The surface that the binder covers on this target is a mixed one: acidic residues, a few polar ones, and a greasy patch between them. The target is a cupin domain-containing protein from an unclassified Nostoc, and the binder is a nanobody, a single antibody domain that grips mostly through three loops, CDR1, CDR2 and CDR3.

Target sequence: MKKHYCYAIQVNQTPSEEELKDLDIFNYPIWTKEVSDIAQVYDADKLCYFLEGEVLVNPIWGEPVHIKKGDLVTFHAGVSSTWQVKSDVKIHYCYPD

Starting binder sequence: QVQLQESGGGLVQPGGSLRLSCAASGRTFNLFNMGWFRQAPGKGREFVASIRRTGSITDYTDSVKGRFTISRDNAKNTMYLQMNNLKPEDTATYYCARGRFGSPVKTEENVKHWGQGTQVTVSS

Modelled complex:
Amino acid sequence: MKKHYCYAIQVNQTPSEEELKDLDIFNYPIWTKEVSDIAQVYDADKLCYFLEGEVLVNPIWGEPVHIKKGDLVTFHAGVSSTWQVKSDVKIHYCYPD
Amino acid sequence: QVQLQESGGGLVQPGGSLRLSCAASGRTFNLFNMGWFRQAPGKGREFVASIRRTGSITDYTDSVKGRFTISRDNAKNTMYLQMNNLKPEDTATYYCARGRFGSPVKTEENVKHWGQGTQVTVSS
């Protein structure tokens, strides 16, 4: 809350087809996860495009983030969270740096 | 398609200052490395400055080091070039550049999108 920088988890809902092409996101590896509760920690910024599923992300610091199919999400380095995977997810991901 | 719009150019005396802005459309600005190029009359377009998507790392061509400062405000989808102690040799059209995803902005081959350009003229 006293951080000088933007939110630790940035959600771009419904990015345009052109925006997705500019990112070349569909050529990056896919990660999947079944309905579960998991912990996630990121040492570097991670870009995720949700092809399928629904997740409630509970960061240790900050407000819960609801993520669904079609969302483009940046998890900033240092984020520590739990994921409540509510339906099976399929995600393209990359490390943009 | 992303649109890049430069502003802030103009006529200035040697030793003066200008601040260029580049506003980007869309919601993916924070994911791309950005930079400034310039083209003087009769010359090719040359690299001026670059900034990583997070703002953490910058680079400059030698002739502008110490005089120019690149910055960005990802919340406002805007990149800036503060130009101090301007010299006649800085006279050029300045272009905002957005890199190919994952690429540093150093050469024209690294650039996917260009702005329209803004004129900077430094003369006594």
């Amino acid at each position: 809350m006293k951080k000088h920088y933007c939110y630790a988890i940035q959600v771009n809902q419904t990015p345009s087809e052109e925006e997705l092409k500019d990112l070349d996101i569909f050529n990056y590896p896919i990660w999947t996860k079944e309905v579960s509760d998991i912990a996630q920690v990121y040492d570097a910024d991670k870009l995720c495009y949700f092809l399928e599923g629904e997740v409630l992300v509970n960061p240790i610091w900050g407000e819960p983030v609801h993520i669904k199919k079609g969302d483009l999400v940046t998890f900033h380095a240092g984020v520590s969270s739990t994921w409540q995977v509510k339906s099976d997810v399929k995600i393209h991901y990359c490390y943009p740096d | 398609q992303v649109q890049l719009q430069e502003s802030g150019g103009g006529l200035v005396q040697p030793g003066g200052s200008l601040r260029l802005s580049c506003a980007a459309s869309g919601r993916t600005f924070n994911l791309f490395n950005m930079g400034w190029f310039r083209q003087a009359p009769g010359k090719g377009r040359e690299f001026v400055a670059s900034i990583r998507r997070t703002g953490s790392i910058t680079d400059y061509t030698d002739s502008v080091k110490g005089r120019f400062t690149i910055s960005r405000d990802n919340a406002k989808n805007t990149m800036y070039l503060q130009m101090n102690n301007l010299k006649p040799e800085d006279t050029a059209t300045y272009y905002c550049a957005r890199g190919r995803f994952g690429s540093p902005v150093k050469t024209e081959e690294n650039v996917k999108h260009w702005g329209q350009g803004t004129q900077v003229t430094v003369s006594s």

Numbering runs sequentially along each chain. On the target, Glu19, Asp22 and Leu23 lie in helices, Gln10, Leu47, Leu72, Thr74 and Cys94 in strands, and Tyr28, Asp45, Pro96 and Asp97 in loops. The starting binder sets CDR1 against the helices and the strand residue Gln10, Arg53 of CDR2 against Asp45 and Asp97, and CDR3 against both Asp22 and the greasy patch around Leu23.

These structures and binding calls are computed by structure prediction; nobody has measured them. Each mutant adds one mutation to the baseline, meaning the best design so far, and the mutation is kept only if binding is predicted to improve.

### Mutant 1: p.Thr28Gly

When p.Thr28Gly is introduced into the baseline, predicted binding to the target declines sharply. In CDR1, Thr28 rests against target Glu19. Glycine has no side chain to offer there, which may be the problem, but the model finds no placement it trusts, so no new contacts can be read. The baseline stays as it is.

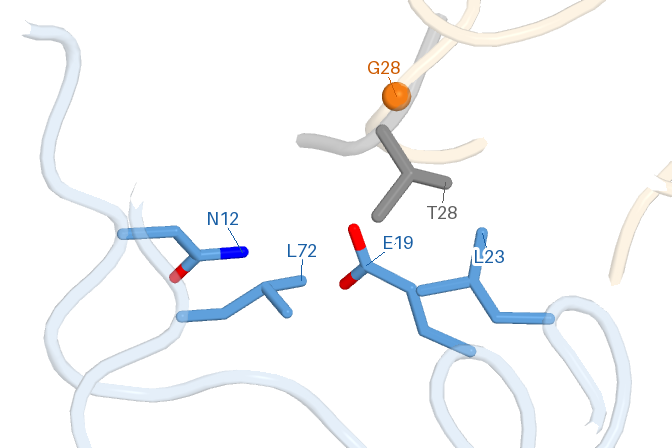
p.Thr28Gly, with the old side chain in gray, the new residue in orange and target residues Asn12, Glu19, Leu23 and Leu72 in blue. Here and below, any dashes link polar atoms that lie close in one sampled model; the discussion ignores those that don't recur across predictions.

### Mutant 2: p.Arg53Ile

The binder bearing p.Arg53Ile is predicted to stick to the target far worse than the baseline. Arg53, in CDR2, forms salt bridges with target Asp45 and Asp97 and lies against Asp45 and Pro96. Isoleucine is uncharged and cannot replace those salt bridges, a likely reason for the loss. The predicted pose is too uncertain to show what it touches instead. The mutation is dropped.

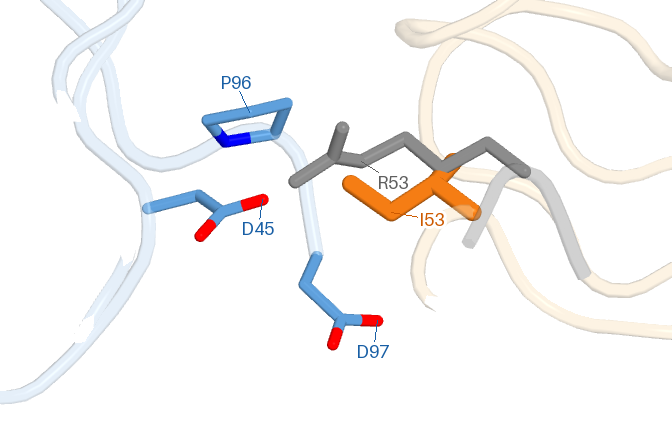
p.Arg53Ile beside target residues Asp45, Pro96 and Asp97.

### Mutant 3: p.Arg98Asn

After p.Arg98Asn, the binder is predicted to bind more loosely. Arg98 in CDR3 makes a salt bridge with target Asp22; Asn98 makes no steady contact with the target. Binder His113 picks up a hydrogen bond to Asp22, and Arg27 now touches Asn12, yet these gains do not appear to compensate. Losing a positive charge opposite an acidic residue plausibly explains the drop. Arg98 remains in the baseline.

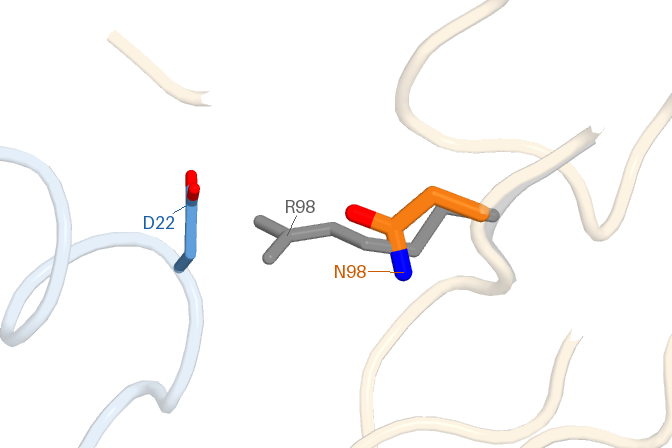
p.Arg98Asn facing target residue Asp22.

### Mutant 4: p.Arg53Glu

Here the binder carries p.Arg53Glu, which is predicted to underperform the baseline by a wide margin. The mutation puts a negative charge where Arg53 pairs with target Asp45 and Asp97. Like charges repel, so the site probably turns from attractive to hostile. With no reliable pose, the new contacts stay unknown. Arg53 is retained.

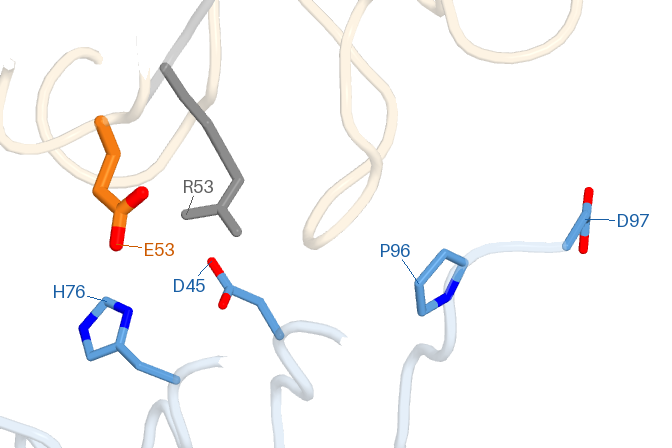
p.Arg53Glu near target residues Asp45, His76, Pro96 and Asp97.

### Mutant 5: p.Arg27Thr

In the p.Arg27Thr variant, the binder's predicted hold on the target is about unchanged. Arg27, in CDR1, hydrogen-bonds through its side chain to the backbone of target Gln13, and through its own backbone to Glu19. Thr27 keeps a hydrogen bond to Glu19 but loses the one to Gln13. Nearby, Thr28 gains hydrogen bonds to Asn12 and Glu19 while its packing on Glu19 goes, Asn30 settles against Gln10, and Phe32 loses its contact with Asp22. These gains and losses may roughly cancel. With no improvement, the baseline keeps Arg27.

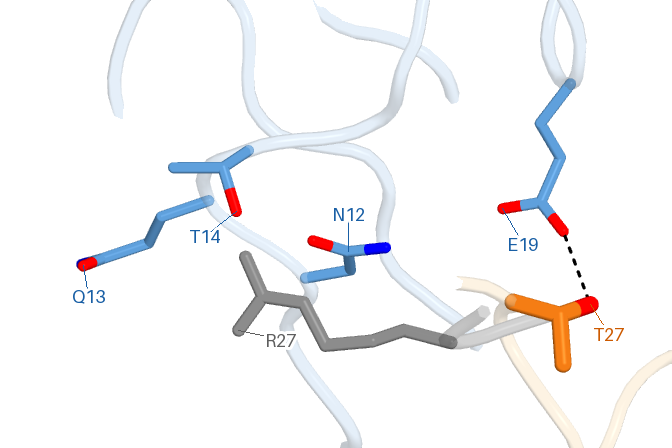
p.Arg27Thr with target residues Asn12, Gln13, Thr14 and Glu19.

### Mutant 6: p.Asn30Thr

When p.Asn30Thr is introduced into the baseline, predicted binding to the target holds roughly steady. Asn30, in CDR1, hydrogen-bonds to target Gln10, and Thr30 does the same. One small polar side chain stands in for another, which fits the flat result. The baseline keeps Asn30.

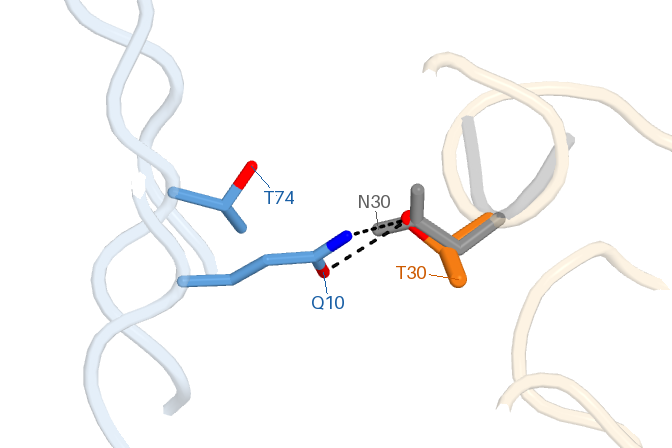
p.Asn30Thr with target residues Gln10 and Thr74.

### Mutant 7: p.Phe32Met

The binder bearing p.Phe32Met is expected to stick to the target much worse than the baseline. Phe32 in CDR1 lies against target Asp22 and Leu23. Methionine is also greasy, but it lacks the aromatic ring, and that may be what the site misses. No trustworthy pose emerges to test the idea. Phe32 stays.

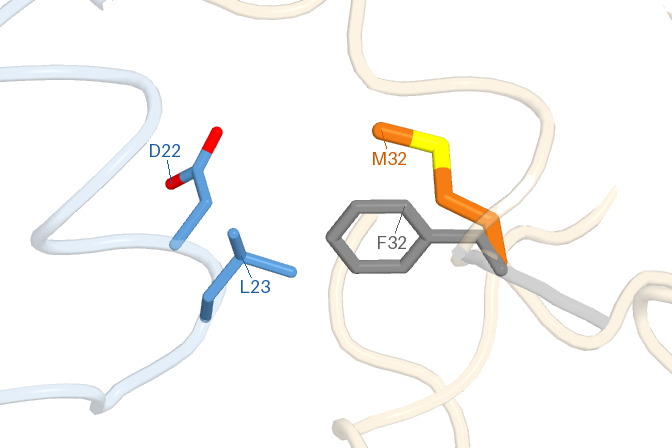
p.Phe32Met beside target residues Asp22 and Leu23.

### Mutant 8: p.Arg53His

After p.Arg53His, the binder is predicted to bind far more loosely. Histidine is smaller than arginine and mostly uncharged at neutral pH, so it is probably a poor partner for target Asp45 and Asp97. The model does not commit to a pose, leaving the new contacts unreadable. The baseline still carries Arg53.

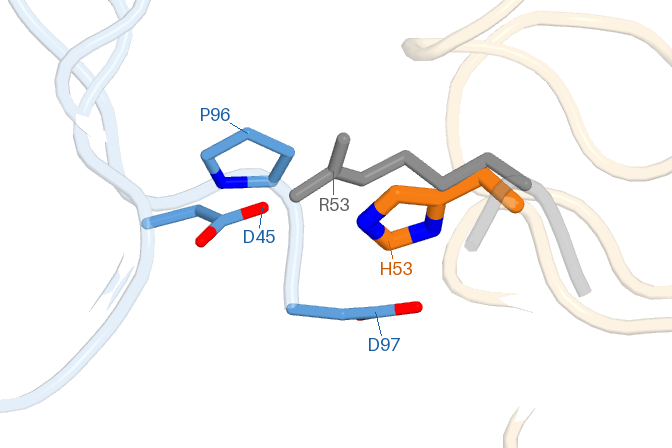
p.Arg53His with target residues Asp45, Pro96 and Asp97.

### Mutant 9: p.Phe101Trp

Here the binder carries p.Phe101Trp, which is predicted to fall far short of the baseline in binding the target. Phe101, in CDR3, sits on the greasy patch, touching target Leu23, Tyr28, Leu47, Cys94 and Pro96. Tryptophan is aromatic too, but larger, and may not fit in the same space. That remains a guess, since the predicted pose is not dependable. Phe101 is kept.

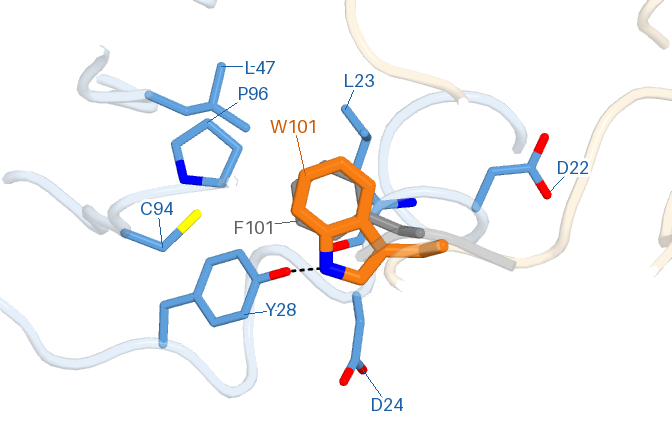
p.Phe101Trp among target residues Asp22, Leu23, Asp24, Tyr28, Leu47, Cys94 and Pro96.

### Mutant 10: p.Phe32Leu

In the p.Phe32Leu variant, the binder's predicted hold on the target is much weaker. Leucine is greasy but has no aromatic ring, so it probably cannot cover target Asp22 and Leu23 as Phe32 does. Again the model offers no pose firm enough to read contacts from. The mutation is not carried forward.

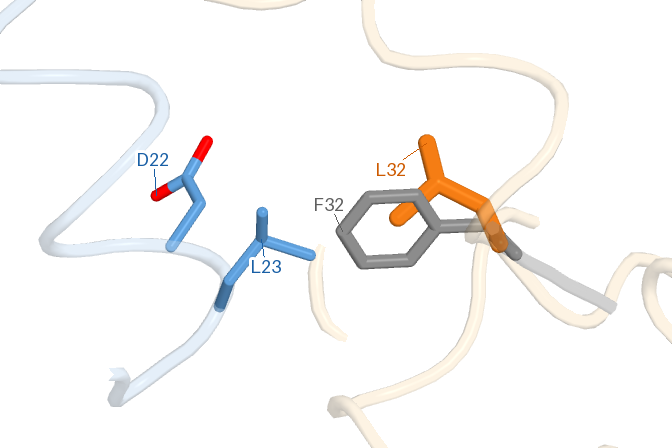
p.Phe32Leu beside target residues Asp22 and Leu23.

### Mutant 11: p.Asn30Tyr

When p.Asn30Tyr is introduced into the baseline, predicted binding to the target improves. Asn30 has only its hydrogen bond to target Gln10. Tyr30 instead packs on Gln10 and Thr74 and hydrogen-bonds to Thr74. Around it, Val2 gains a hydrogen bond to Glu18 through its own backbone, and Arg27 gains one to the backbone of Val11 and touches Asn12, while Phe101 loses its contact with Leu47. The larger, aromatic side chain probably helps by covering more of the target. The baseline now carries Tyr30.

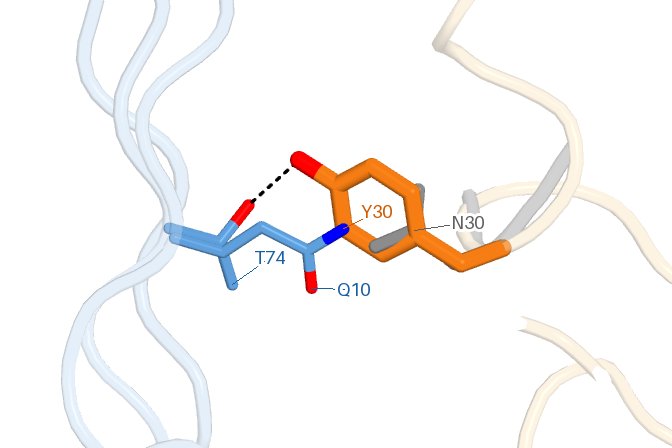
p.Asn30Tyr with target residues Gln10 and Thr74.

### Mutant 12: p.Gly102Arg

The binder bearing p.Gly102Arg is predicted to stick to the target better than the baseline. Gly102, in CDR3, only grazes target Pro96. Arg102 packs on Pro96 and hydrogen-bonds to the backbone of Tyr95. A long side chain where there was none likely accounts for the gain. Arg102 joins Tyr30 in the baseline.

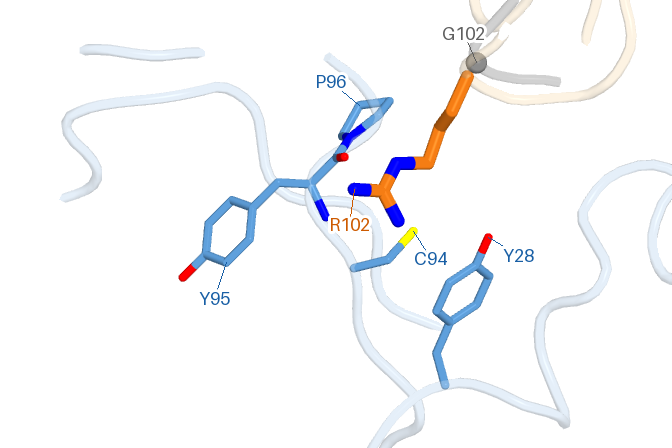
p.Gly102Arg with target residues Tyr28, Cys94, Tyr95 and Pro96.

### Mutant 13: p.Arg53Lys

After p.Arg53Lys, the binder is expected to bind more loosely. Lys53 keeps the salt bridges with target Asp45 and Asp97 and packs on Pro96 and Asp97, but it no longer packs on Asp45. Positive charge alone therefore seems not to be enough; arginine's larger charged group may suit the site better. Arg53 stays in the baseline.

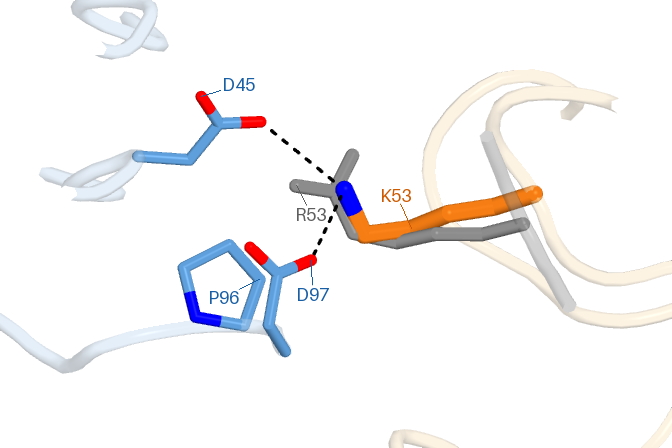
p.Arg53Lys with target residues Asp45, Pro96 and Asp97.

### Mutant 14: p.Phe101Arg

Here the binder carries p.Phe101Arg, which is predicted to underperform the baseline by a wide margin. Arg101 still touches target Leu23 and Tyr28 and hydrogen-bonds to Tyr28 and to the backbone of Leu23, but contact with Cys94 and Pro96 is gone. Elsewhere, Arg102 comes off Pro96 and His113 loses its hydrogen bond to Asp22. A charged side chain is probably a poor match for a greasy patch. Phe101 is retained.

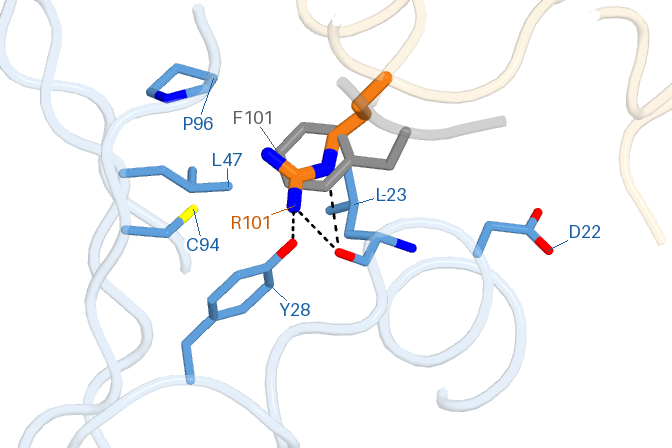
p.Phe101Arg among target residues Asp22, Leu23, Tyr28, Leu47, Cys94 and Pro96.

### Mutant 15: p.Phe101Tyr

In the p.Phe101Tyr variant, the binder's predicted hold on the target is weaker. Yet Tyr101 touches the same residues as Phe101 does in this baseline: target Leu23, Tyr28, Cys94 and Pro96. The contacts don't explain the decline. The added polar hydroxyl may be unwelcome in greasy surroundings. The baseline is unchanged.

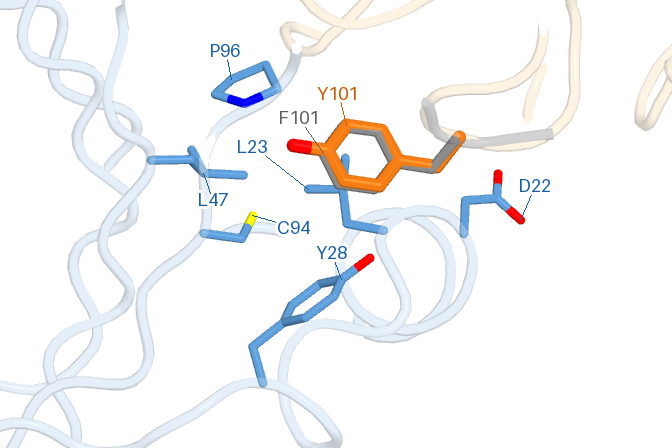
p.Phe101Tyr among target residues Asp22, Leu23, Tyr28, Leu47, Cys94 and Pro96.

### Mutant 16: p.Arg102Leu

When p.Arg102Leu is introduced into the baseline, predicted binding to the target declines. Leu102 still packs on target Pro96 but loses the hydrogen bond to the backbone of Tyr95, which a leucine side chain cannot make. That missing bond is the likely cost. Arg102 stays.

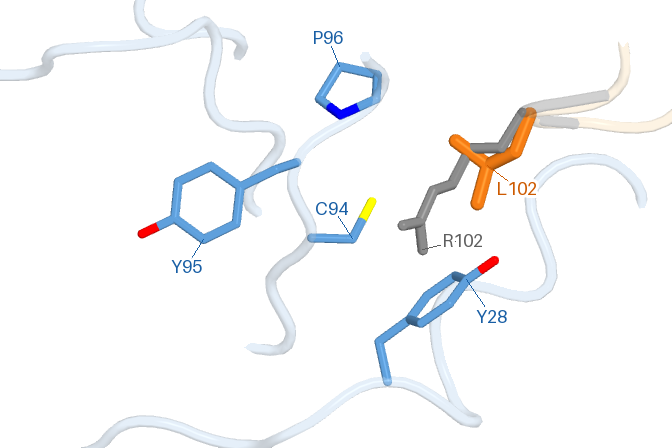
p.Arg102Leu with target residues Tyr28, Cys94, Tyr95 and Pro96.

### Mutant 17: p.Phe32Gly

The binder bearing p.Phe32Gly is predicted to stick to the target far worse than the baseline. Glycine removes the whole side chain that covers target Asp22 and Leu23, so a loss of contact is the natural inference, though the pose is too unsure to confirm it. Phe32 is kept.

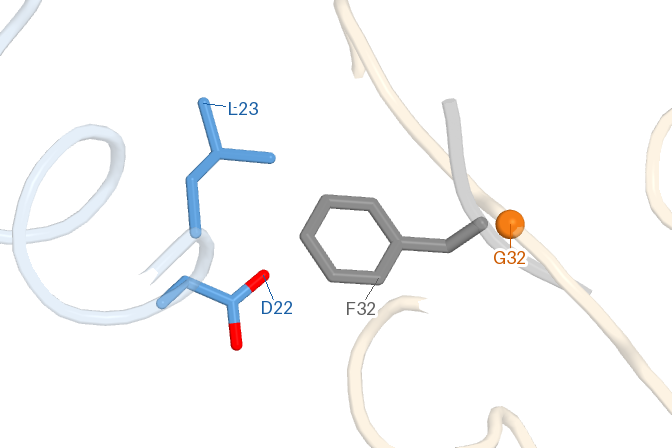
p.Phe32Gly beside target residues Asp22 and Leu23.

### Mutant 18: p.Arg53Asn

After p.Arg53Asn, the binder is predicted to bind more loosely. Asn53 makes only marginal contact with target Pro96 and Asp97. Its neighbor Arg52 forms a salt bridge with Asp97, and Leu31 moves onto Pro96, but neither seems to make up for the missing charge at position 53. The baseline keeps Arg53.

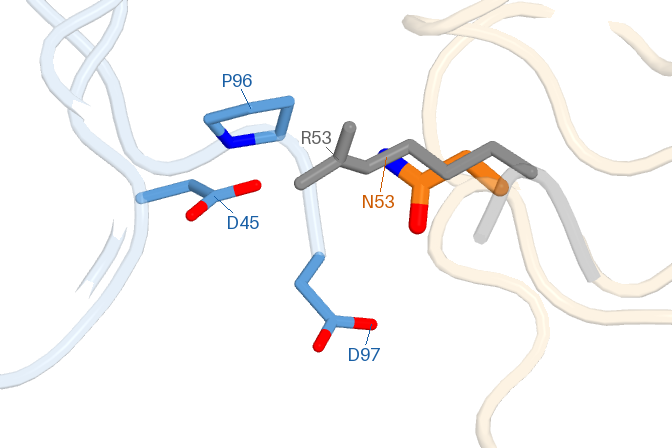
p.Arg53Asn with target residues Asp45, Pro96 and Asp97.

### Mutant 19: p.Thr28Leu

Here the binder carries p.Thr28Leu, which is predicted to outperform the baseline in binding the target. Thr28 packs on target Glu19 and hydrogen-bonds to it through its own backbone. Leu28 gives up that bond but packs on Leu23 and Leu72 as well as Glu19. Arg27 also rearranges, gaining a salt bridge with Glu19 and hydrogen bonds to the backbone of Gln13 and Thr14, while losing its bonds to Val11 and, through its own backbone, to Glu19. A greasy side chain meeting two target leucines is a plausible source of the gain. Leu28 enters the baseline.

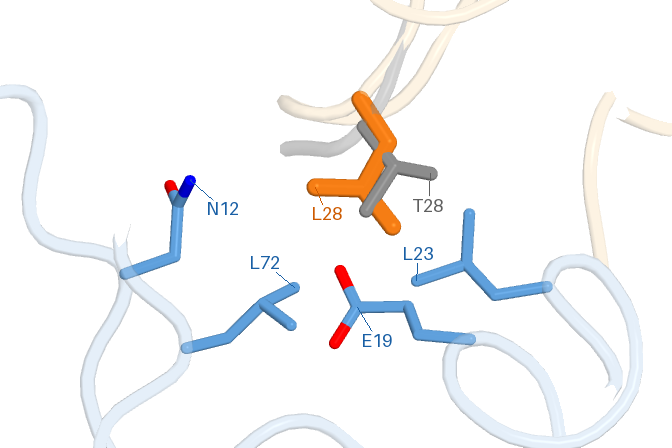
p.Thr28Leu with target residues Asn12, Glu19, Leu23 and Leu72.

### The final design

The best design overall carries p.Thr28Leu, p.Asn30Tyr and p.Gly102Arg together, and is predicted to bind far better than the starting binder.

Final binder sequence: QVQLQESGGGLVQPGGSLRLSCAASGRLFYLFNMGWFRQAPGKGREFVASIRRTGSITDYTDSVKGRFTISRDNAKNTMYLQMNNLKPEDTATYYCARGRFRSPVKTEENVKHWGQGTQVTVSS

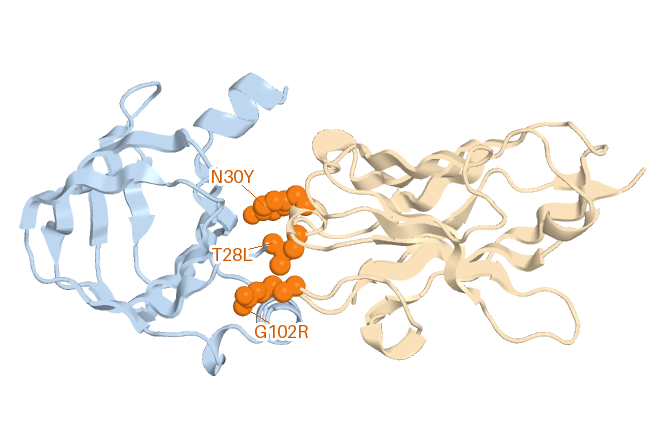
The whole final complex, with the target in pale blue, the binder in pale orange, and the side chains at positions 28, 30 and 102 that differ from the start as orange spheres.

### What this target wants from a binder

The predictions favor arginine at position 53, facing target Asp45 and Asp97. Every replacement tried there is predicted to bind worse, even lysine, which keeps the charge. At position 98, opposite Asp22, arginine is favored over asparagine, the only alternative tried.

Phenylalanine is favored at positions 32 and 101. At 32, smaller or non-aromatic side chains are predicted to lose heavily. At 101, on the greasy patch, a bigger ring or a charge is predicted to cost a great deal, and even an added hydroxyl costs something.

The edge of the interface leaves room to gain. Position 28 favors a greasy side chain that reaches Leu23 and Leu72, and suffers when left bare. Position 30 accepts small polar residues but does better with tyrosine against Gln10 and Thr74. Position 102 favors arginine, which reaches Pro96 and the backbone of Tyr95, over both glycine and leucine. Position 27 tolerates threonine, though this was tried only in the starting binder, before Arg27 took up its later contacts.

What the predictions advise against is negative charge near Asp45 and Asp97, charge on the greasy patch, and glycine at positions 28 and 32.